The surface covered by this 63-residue minibinder is built mostly from β-strands, with a short helical stretch and loops alongside, and it mixes hydrophobic side chains with charged ones. It belongs to a chemotaxis protein from Coprothermobacter. All structures and outcomes here were computational predictions, not laboratory measurements.

Target sequence: MRYITYDLGERVYASELLSVKEIVLKEELRSIPGAQPWLLGVMALRGQLLPVIDLGFRLQGRPSQGDKVLVLDSERPVGFLVDDVRNIEDVGELKPLPLELPDNVKRFLVGSFFHGGDIVLVLDLKKVLTEQELSEVTAP

Starting binder and first lead: SESLPDLKREAFRLLKRLAEEDPEGAERIIGYIRKLAEEEGEEEVERLVAEFREELRRREERQ

A model of the two together, with the target as the first chain:
Amino acid sequence: MRYITYDLGERVYASELLSVKEIVLKEELRSIPGAQPWLLGVMALRGQLLPVIDLGFRLQGRPSQGDKVLVLDSERPVGFLVDDVRNIEDVGELKPLPLELPDNVKRFLVGSFFHGGDIVLVLDLKKVLTEQELSEVTAP
Amino acid sequence: SESLPDLKREAFRLLKRLAEEDPEGAERIIGYIRKLAEEEGEEEVERLVAEFREELRRREERQ
């Protein structure tokens, strides 16, 4: 399976390359008053509005630092702000998650793999938002 | 014509296909991904789309 790797804080994460439609730079965001802290706002993309999720905040309560946005390959696209994009890795079978991870982080993860002596955590971008949350951020 | 965002989407789609079909090209592919995310020139993205289409065509001809 092919994964794209990216940074959030001091840790490297990965997601399936096929789950990412494209990667764009964060442009000027329009904040949404009263929105949840993990919803940074909306930006324009190809004449449509793209909701942008602060992935660092959603996972760890710490704002993402950077300008790369992973656009989910979906009929209702959302963007995930990450610190930076690293590489593409071809990984066979994923390993189990480390036991030391907080439960609130584990809920979005599906496994792990090693690269360069470091552990990479595999995050399923489709699990980051619930169906209710997705409907709310993509509503007209 | 907002062909730049549409061209970038097409370029990324073609890159994803190249990445799946060429495991050994990963470093070159990531270089293109970073460049596409940051590129603002329509002409440069058009050139990349043409390059990626040609590469995919060459691979199909070898099968």
């Amino acid at each position: 399976m092919r994964y794209i790797t990216y940074d959030l804080g001091e840790r490297v994460y990965a997601s399936e390359l096929l789950s990412v439609k494209e990667i764009v730079l964060k442009e000027e965001l329009r904040s949404i008053p009263g929105a949840q802290p993990w919803l940074l706002g909306v930006m324009a993309l190809r004449g449509q509005l793209l909701p942008v999720i602060d992935l660092g905040f959603r996972l760890q309560g710490r704002p993402s630092q950077g300008d790369k946005v992973l656009v989910l390959d979906s009929e209702r696209p959302v963007g995930f702000l990450v610190d930076d994009v690293r590489n593409i890795e071809d990984v066979g079978e994923l390993k189990p998650l480390p036991l030391e991870l907080p439960d609130n982080v584990k809920r979005f993860l599906v496994g792990s793999f090693f690269h360069g002596g470091d552990i990479v955590l595999v995050l399923d971008l489709k699990k980051v938002l619930t169906e209710q949350e997705l409907s709310e951020v993509t509503a007209p | 014509s907002e062909s730049l965002p549409d061209l970038k989407r097409e370029a990324f789609r073609l890159l994803k296909r190249l990445a799946e079909e060429d495991p050994e090209g990963a470093e070159r592919i990531i270089g293109y991904i970073r460049k596409l995310a940051e590129e603002e020139g329509e002409e440069e993205v058009e050139r990349l789309v043409a390059e990626f289409r040609e590469e995919l065509r060459r691979r199909e001809e070898r099968q």

## Mutant 1

With R34T and E38D introduced, predicted binding was severely impaired. On the binder's second helix, Arg34 had formed a salt bridge with target Asp84 and hydrogen-bonded to the Val85 backbone, while Glu38 had rested on target Leu25 and paired with Lys68. The shorter replacements may have fallen short of these partners, but the mutant could not be placed reliably.

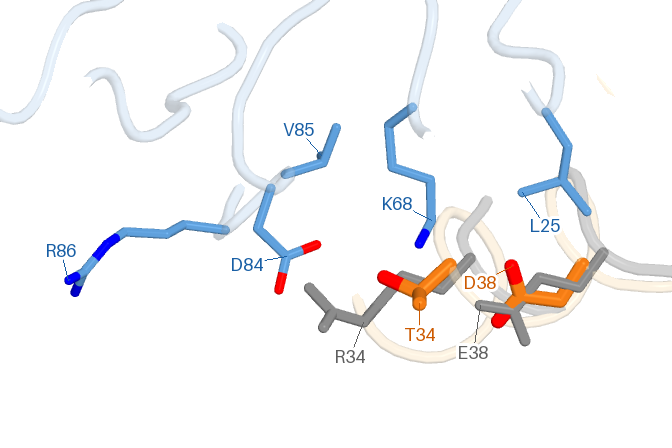
R34T and E38D near target Leu25, Lys68, Asp84 and Val85, with old side chains gray, new ones orange and target residues blue. The close-ups each come from a single predicted structure, whose polar contacts are dashed; the text counts only contacts that most of the models share.

## Mutant 2

The binder carrying R9V and K16Y was predicted to underperform the current lead. Its position became uncertain. Binder Arg9 had sat near like charges, whereas Lys16 had touched target Leu17 and Leu18, bonded to the Val20 backbone and paired with Asp73. Tyrosine lacks the charge for that pairing, which may have contributed.

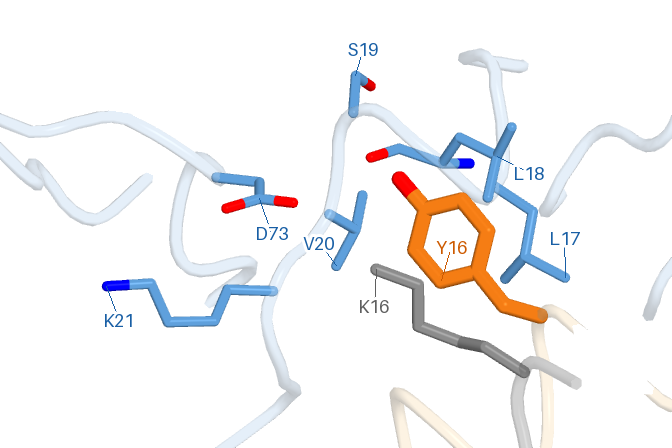
K16Y overlaid on the earlier pose, near target Leu17, Leu18, Val20 and Asp73.

## Mutant 3

The modelled complex bearing R9Q and F12V was likely much looser than the current lead's. Binder Phe12 had lain across target Val20 through Ile23, a stretch that valine is probably too small to cover. No dependable arrangement emerged, and glutamine's share of the loss was unknown.

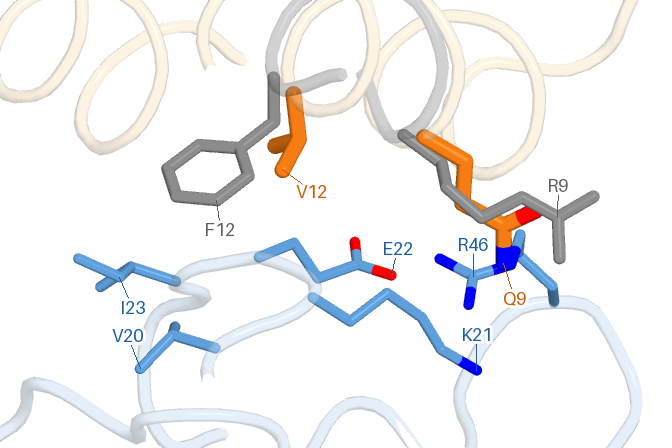
R9Q and F12V overlaid on the earlier pose, near target Val20 through Ile23 and Arg46.

## Mutant 4

As a result of I29L and E38G, predicted affinity fell sharply. Binder Ile29 had leaned on target Ile88, and Glu38 on target Leu25 and Lys68. Leucine branches differently, while glycine removes the charge and tends to weaken helices. Either could explain why no clear binding mode appeared.

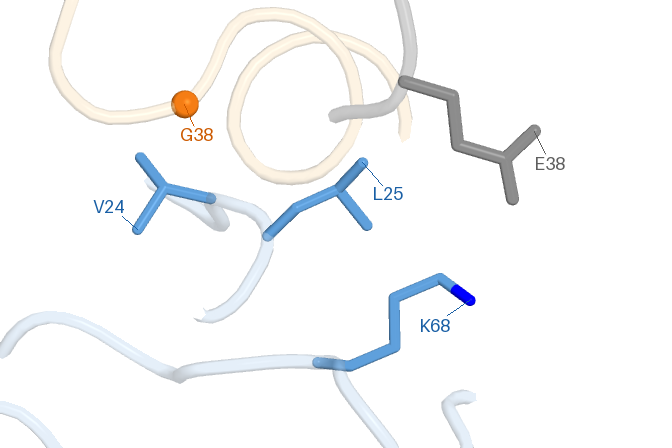
E38G overlaid on the earlier pose, near target Val24, Leu25 and Lys68.

## Mutant 5

Introducing R9K and R34F greatly impaired computed binding. Lysine preserved the charge at binder position 9, but phenylalanine could not supply arginine's polar bonds to target Asp84 and Val85. That made R34F the likelier cause, although the mutant's placement was unresolved.

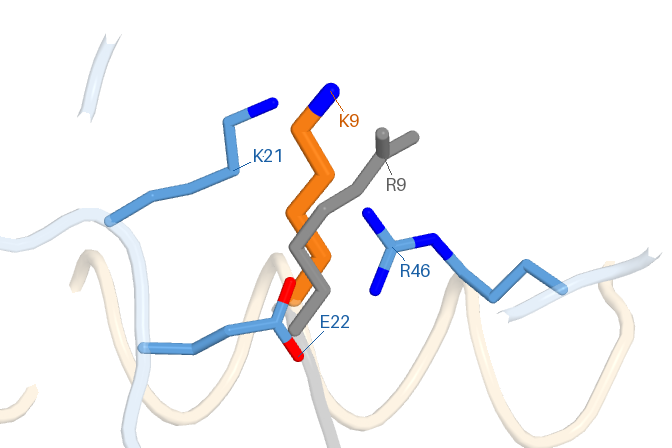
R9K beside target Lys21, Glu22 and Arg46.

## Mutant 6

Assessed with D6E and R59A, the binder trailed the current lead in predicted binding. Binder Asp6 had formed a salt bridge with target Arg46, while Arg59, on the binder's third helix, had no steady target partner. The longer acid may have fitted less well, but the geometry was too uncertain to tell.

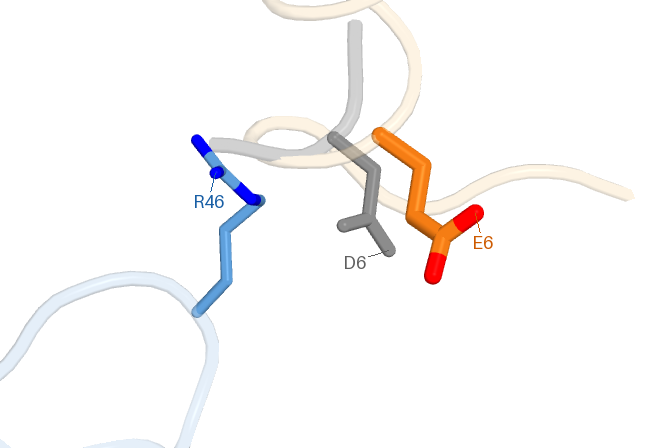
D6E beside target Arg46.

## Mutant 7

The complex with F12L and I30E was predicted to be looser than the current lead's. It had no trustworthy orientation. Leucine removed the binder's aromatic ring, and glutamate put a charge where Ile30 had nestled against target Arg86 and Asn87. Both plausibly reduced hydrophobic packing.

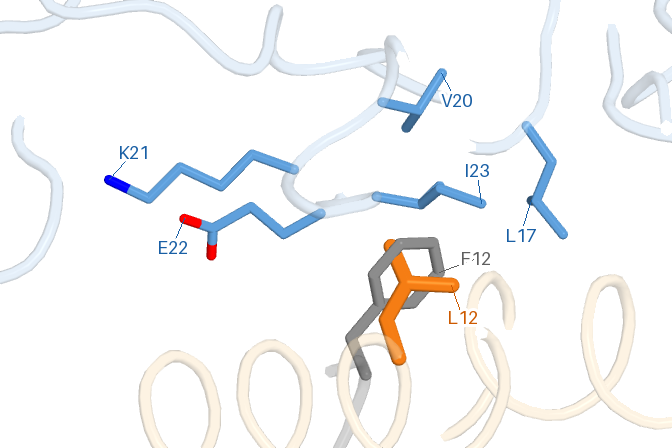
F12L near target Leu17 and Val20 through Ile23.

## Mutant 8

With I30F and A37V, predicted affinity increased, and this mutant became the current lead. Binder Phe30 kept isoleucine's contacts and added target Val85 and Ile88. Binder Val37 reached beyond target Ile23, alanine's partner, to Leu25 and Lys68. The larger hydrophobic groups apparently filled the interface better, even though binder Asp6 lost its salt bridge.

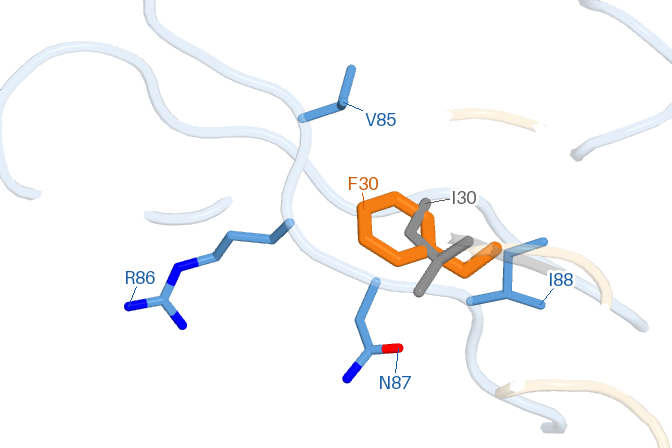
I30F against target Val85 through Ile88.

## Mutant 9

Once V45A and E51R were introduced, predicted binding suffered. Neither third-helix position steadily touched the target before or after. Elsewhere, binder Asp6 regained its salt bridge and binder Glu20 left target Leu18, mixed shifts that did not explain the result.

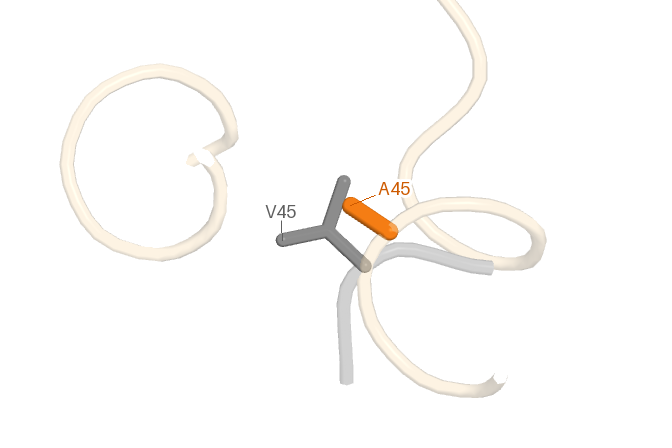
V45A, with no target residue close enough to draw.

## Mutant 10

The binder with R9A and E20M outperformed the current lead in the prediction, and both substitutions were kept. Like their predecessors, Ala9 touched target Arg46 and Met20 touched target Leu18. Alanine presumably relieved repulsion between the arginines, while methionine offered leucine a more hydrophobic neighbor. Their contributions could not be separated.

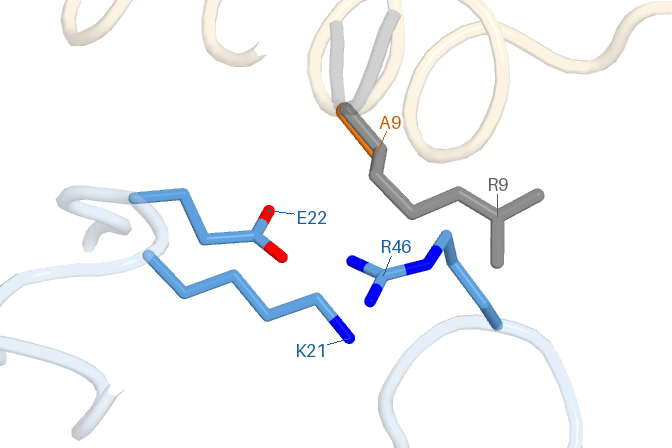
R9A near target Lys21, Glu22 and Arg46.

## Mutant 11

The modelled complex bearing E27S and E38G was likely far looser than the current lead's. Binder position 27 had no steady target contact in either form. Glu38 had only grazed target Lys68, and Gly38 merely brushed target Leu25. These contacts explained little, though glycine may have destabilized the helix.

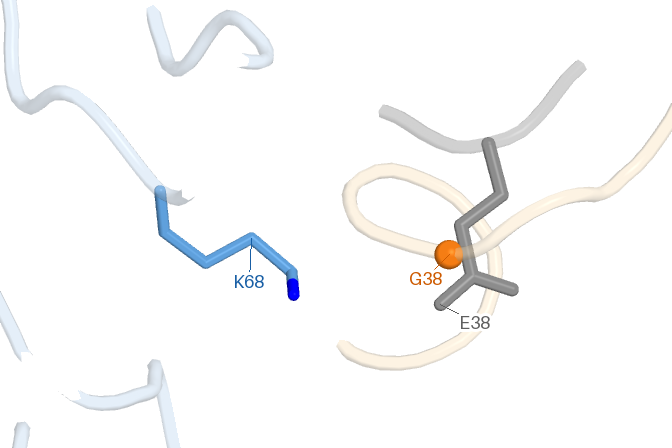
E38G beside target Lys68.

## Mutant 12

As a result of D6Y and V37Y, expected affinity dropped steeply. Binder Asp6 had only skimmed target Arg46, but Val37 had sat against target Ile23, Leu25 and Lys68. Tyrosine may have been too bulky there, although no reliable complex was available to confirm it.

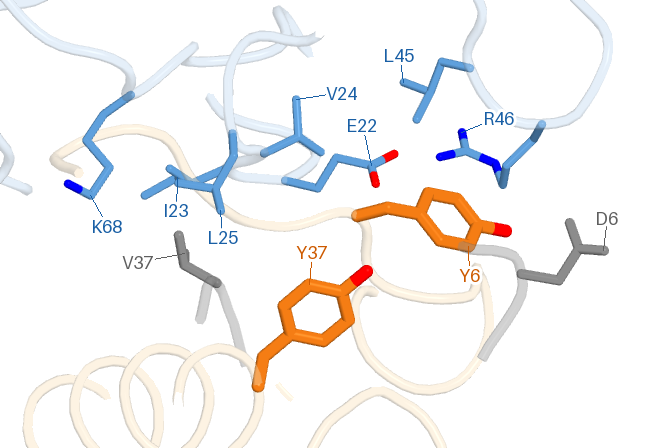
D6Y and V37Y overlaid on the earlier pose, near target Ile23, Leu25, Arg46 and Lys68.

## Mutant 13

Introducing P23I and E27S improved predicted binding, making this the current lead. Binder Pro23 had offered a backbone hydrogen bond to target Arg2, whereas isoleucine lay against target Arg2, Ile88, Glu89 and Asp90. Binder Ser27, unlike glutamate, hydrogen-bonded to target Asn87 through both backbone and side chain. It had not done so in mutant 11, so its role seemed to depend on its surroundings. Meanwhile, binder Asp6 recovered its salt bridge and Lys16 lost its own.

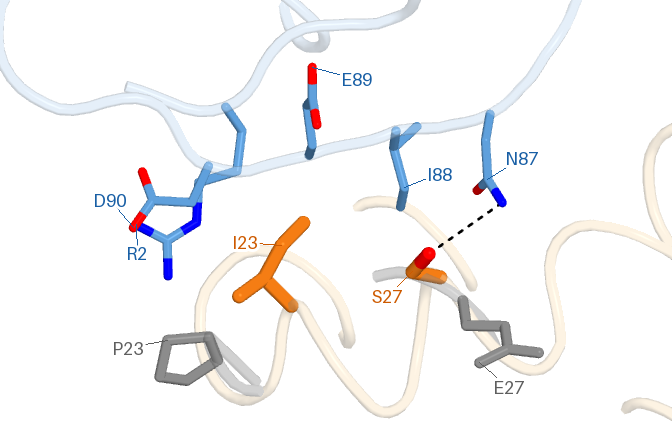
P23I and E27S near target Arg2 and Asn87 through Asp90.

## Mutant 14

Assessed with Y32R and K35A, the binder fell far behind the current lead in computed binding. Neither position had a steady target contact before or after. However, binder Ile23 lost target Glu89, and Ser27 lost its backbone bond to target Asn87, suggesting an indirect shift of the second helix.

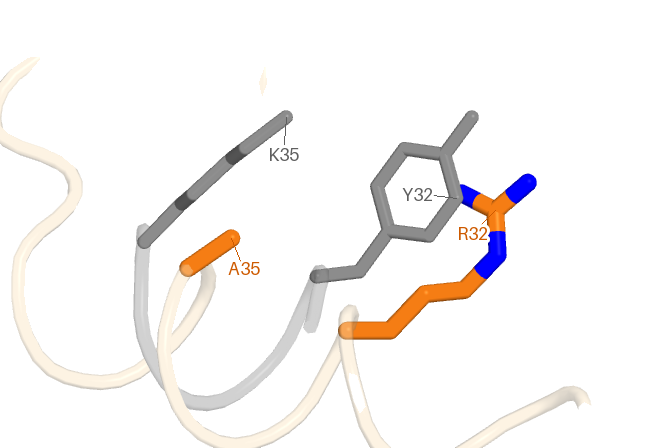
Y32R and K35A, with no target residue close enough to draw.

## Mutant 15

The complex bearing E21I and V45A was expected to be looser than the current lead's. Neither site engaged the target, though binder Ser27 again lost its backbone bond. Both mutants containing V45A fared worse, hinting that valine supported the binder's fold, but it was never changed alone.

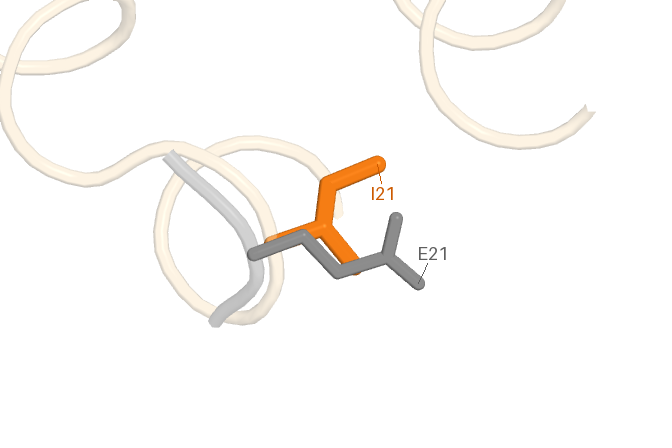
E21I, with no target residue close enough to draw.

## Mutant 16

With E38G and E42P, predicted affinity decreased greatly. Glycine erased the salt bridge from binder Glu38 to target Lys68, and binder Ser27 lost its bonds to target Asn87. Position 42 stayed off the interface, but proline there may have distorted the binder's third helix.

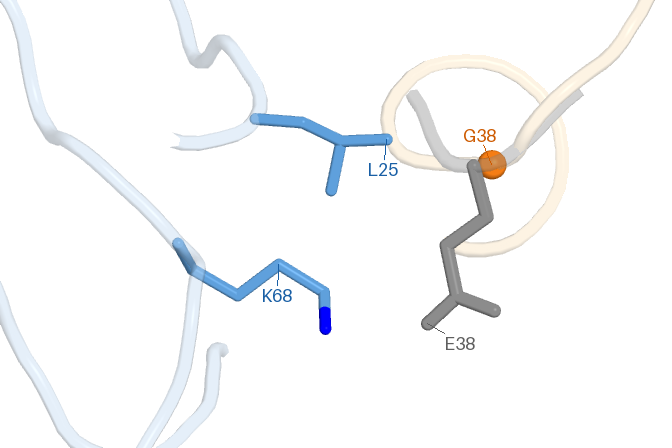
E38G near target Leu25 and Lys68.

## Mutant 17

When D6E and E21I were introduced, the predicted verdict was a large impairment. Binder Glu6 touched target Arg46 without forming aspartate's salt bridge, and binder position 21 still had no steady partner. Together with mutant 6, this suggested that the acid's length mattered, though E21I could share the blame.

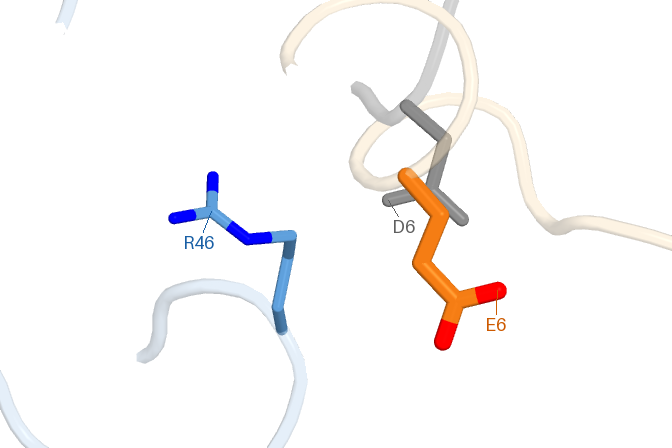
D6E beside target Arg46.

## Mutant 18

The binder carrying A19D and I23W was predicted to underperform the current lead by a wide margin. Asp19 lost alanine's backbone bond to target Arg2, and Trp23 kept none of isoleucine's contacts. Binder Ser27 also let go of target Asn87. This corner may have lacked room for larger side chains.

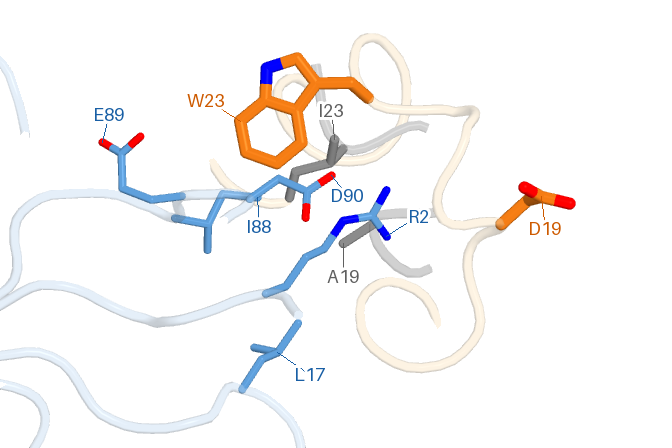
A19D and I23W near target Arg2, Leu17 and Ile88 through Asp90.

## Mutant 19

The modelled complex with K16R and S27H was likely much looser than the current lead's. Binder Arg16 gained a salt bridge to target Asp73 and traded a bond to the target's Lys21 backbone for one to Leu18. But His27 lost serine's bonds to target Asn87, and binder Asp6 lost its salt bridge. The losses apparently outweighed the gain.

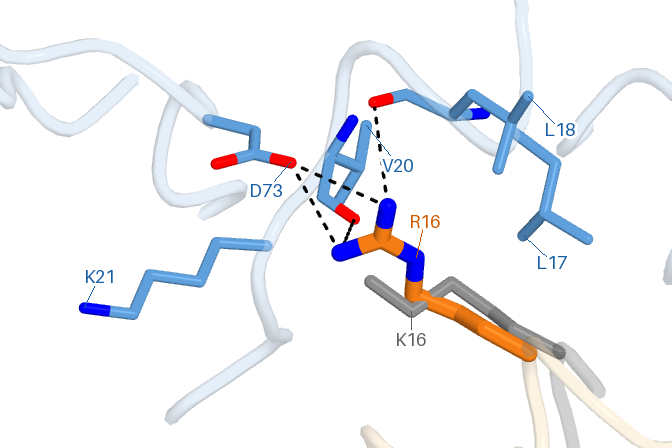
K16R near target Leu17, Leu18, Val20, Lys21 and Asp73.

## What the target wants

The best design was mutant 13, which carried R9A, E20M, P23I, E27S, I30F and A37V. It had a confidently modelled interface and was predicted to bind far better than the starting binder.

Final sequence: SESLPDLKAEAFRLLKRLAMEDIEGASRIFGYIRKLVEEEGEEEVERLVAEFREELRRREERQ

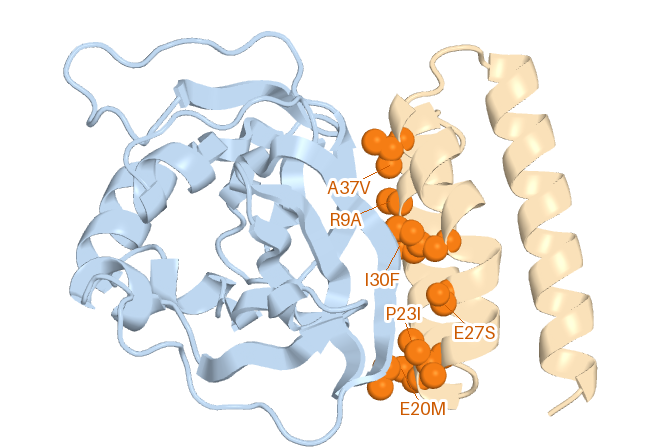
The final complex, with the target pale blue, the binder pale orange and side chains that differ from the start as orange spheres.

The predictions favored hydrophobic side chains of well-matched size along the binder's first two helices. On the first, Phe12 covered target Leu17 and Val20 through Ile23, and Met20 lay against target Arg2 and Leu18. On the second, binder Ile23 and Phe30 together spanned target Val85 through Asp90, while compact Val37 met target Ile23 through Leu25.

Around that packing, they favored specific polar partners on the binder: Asp6 for target Arg46, Glu38 for target Lys68, small Ser27 for target Asn87, and Lys16 and Arg34 for the target's backbone. Small, neutral Ala9 seemed to suit the positively charged patch nearby.

Since substitutions came in pairs, each preference remained an inference. The predictions argued against glycine at binder position 38, smaller residues at 12, a longer acid at 6, bulky aromatics at 23 or 37, and replacing Arg34. They also cautioned against assuming that positions away from the interface were free to change.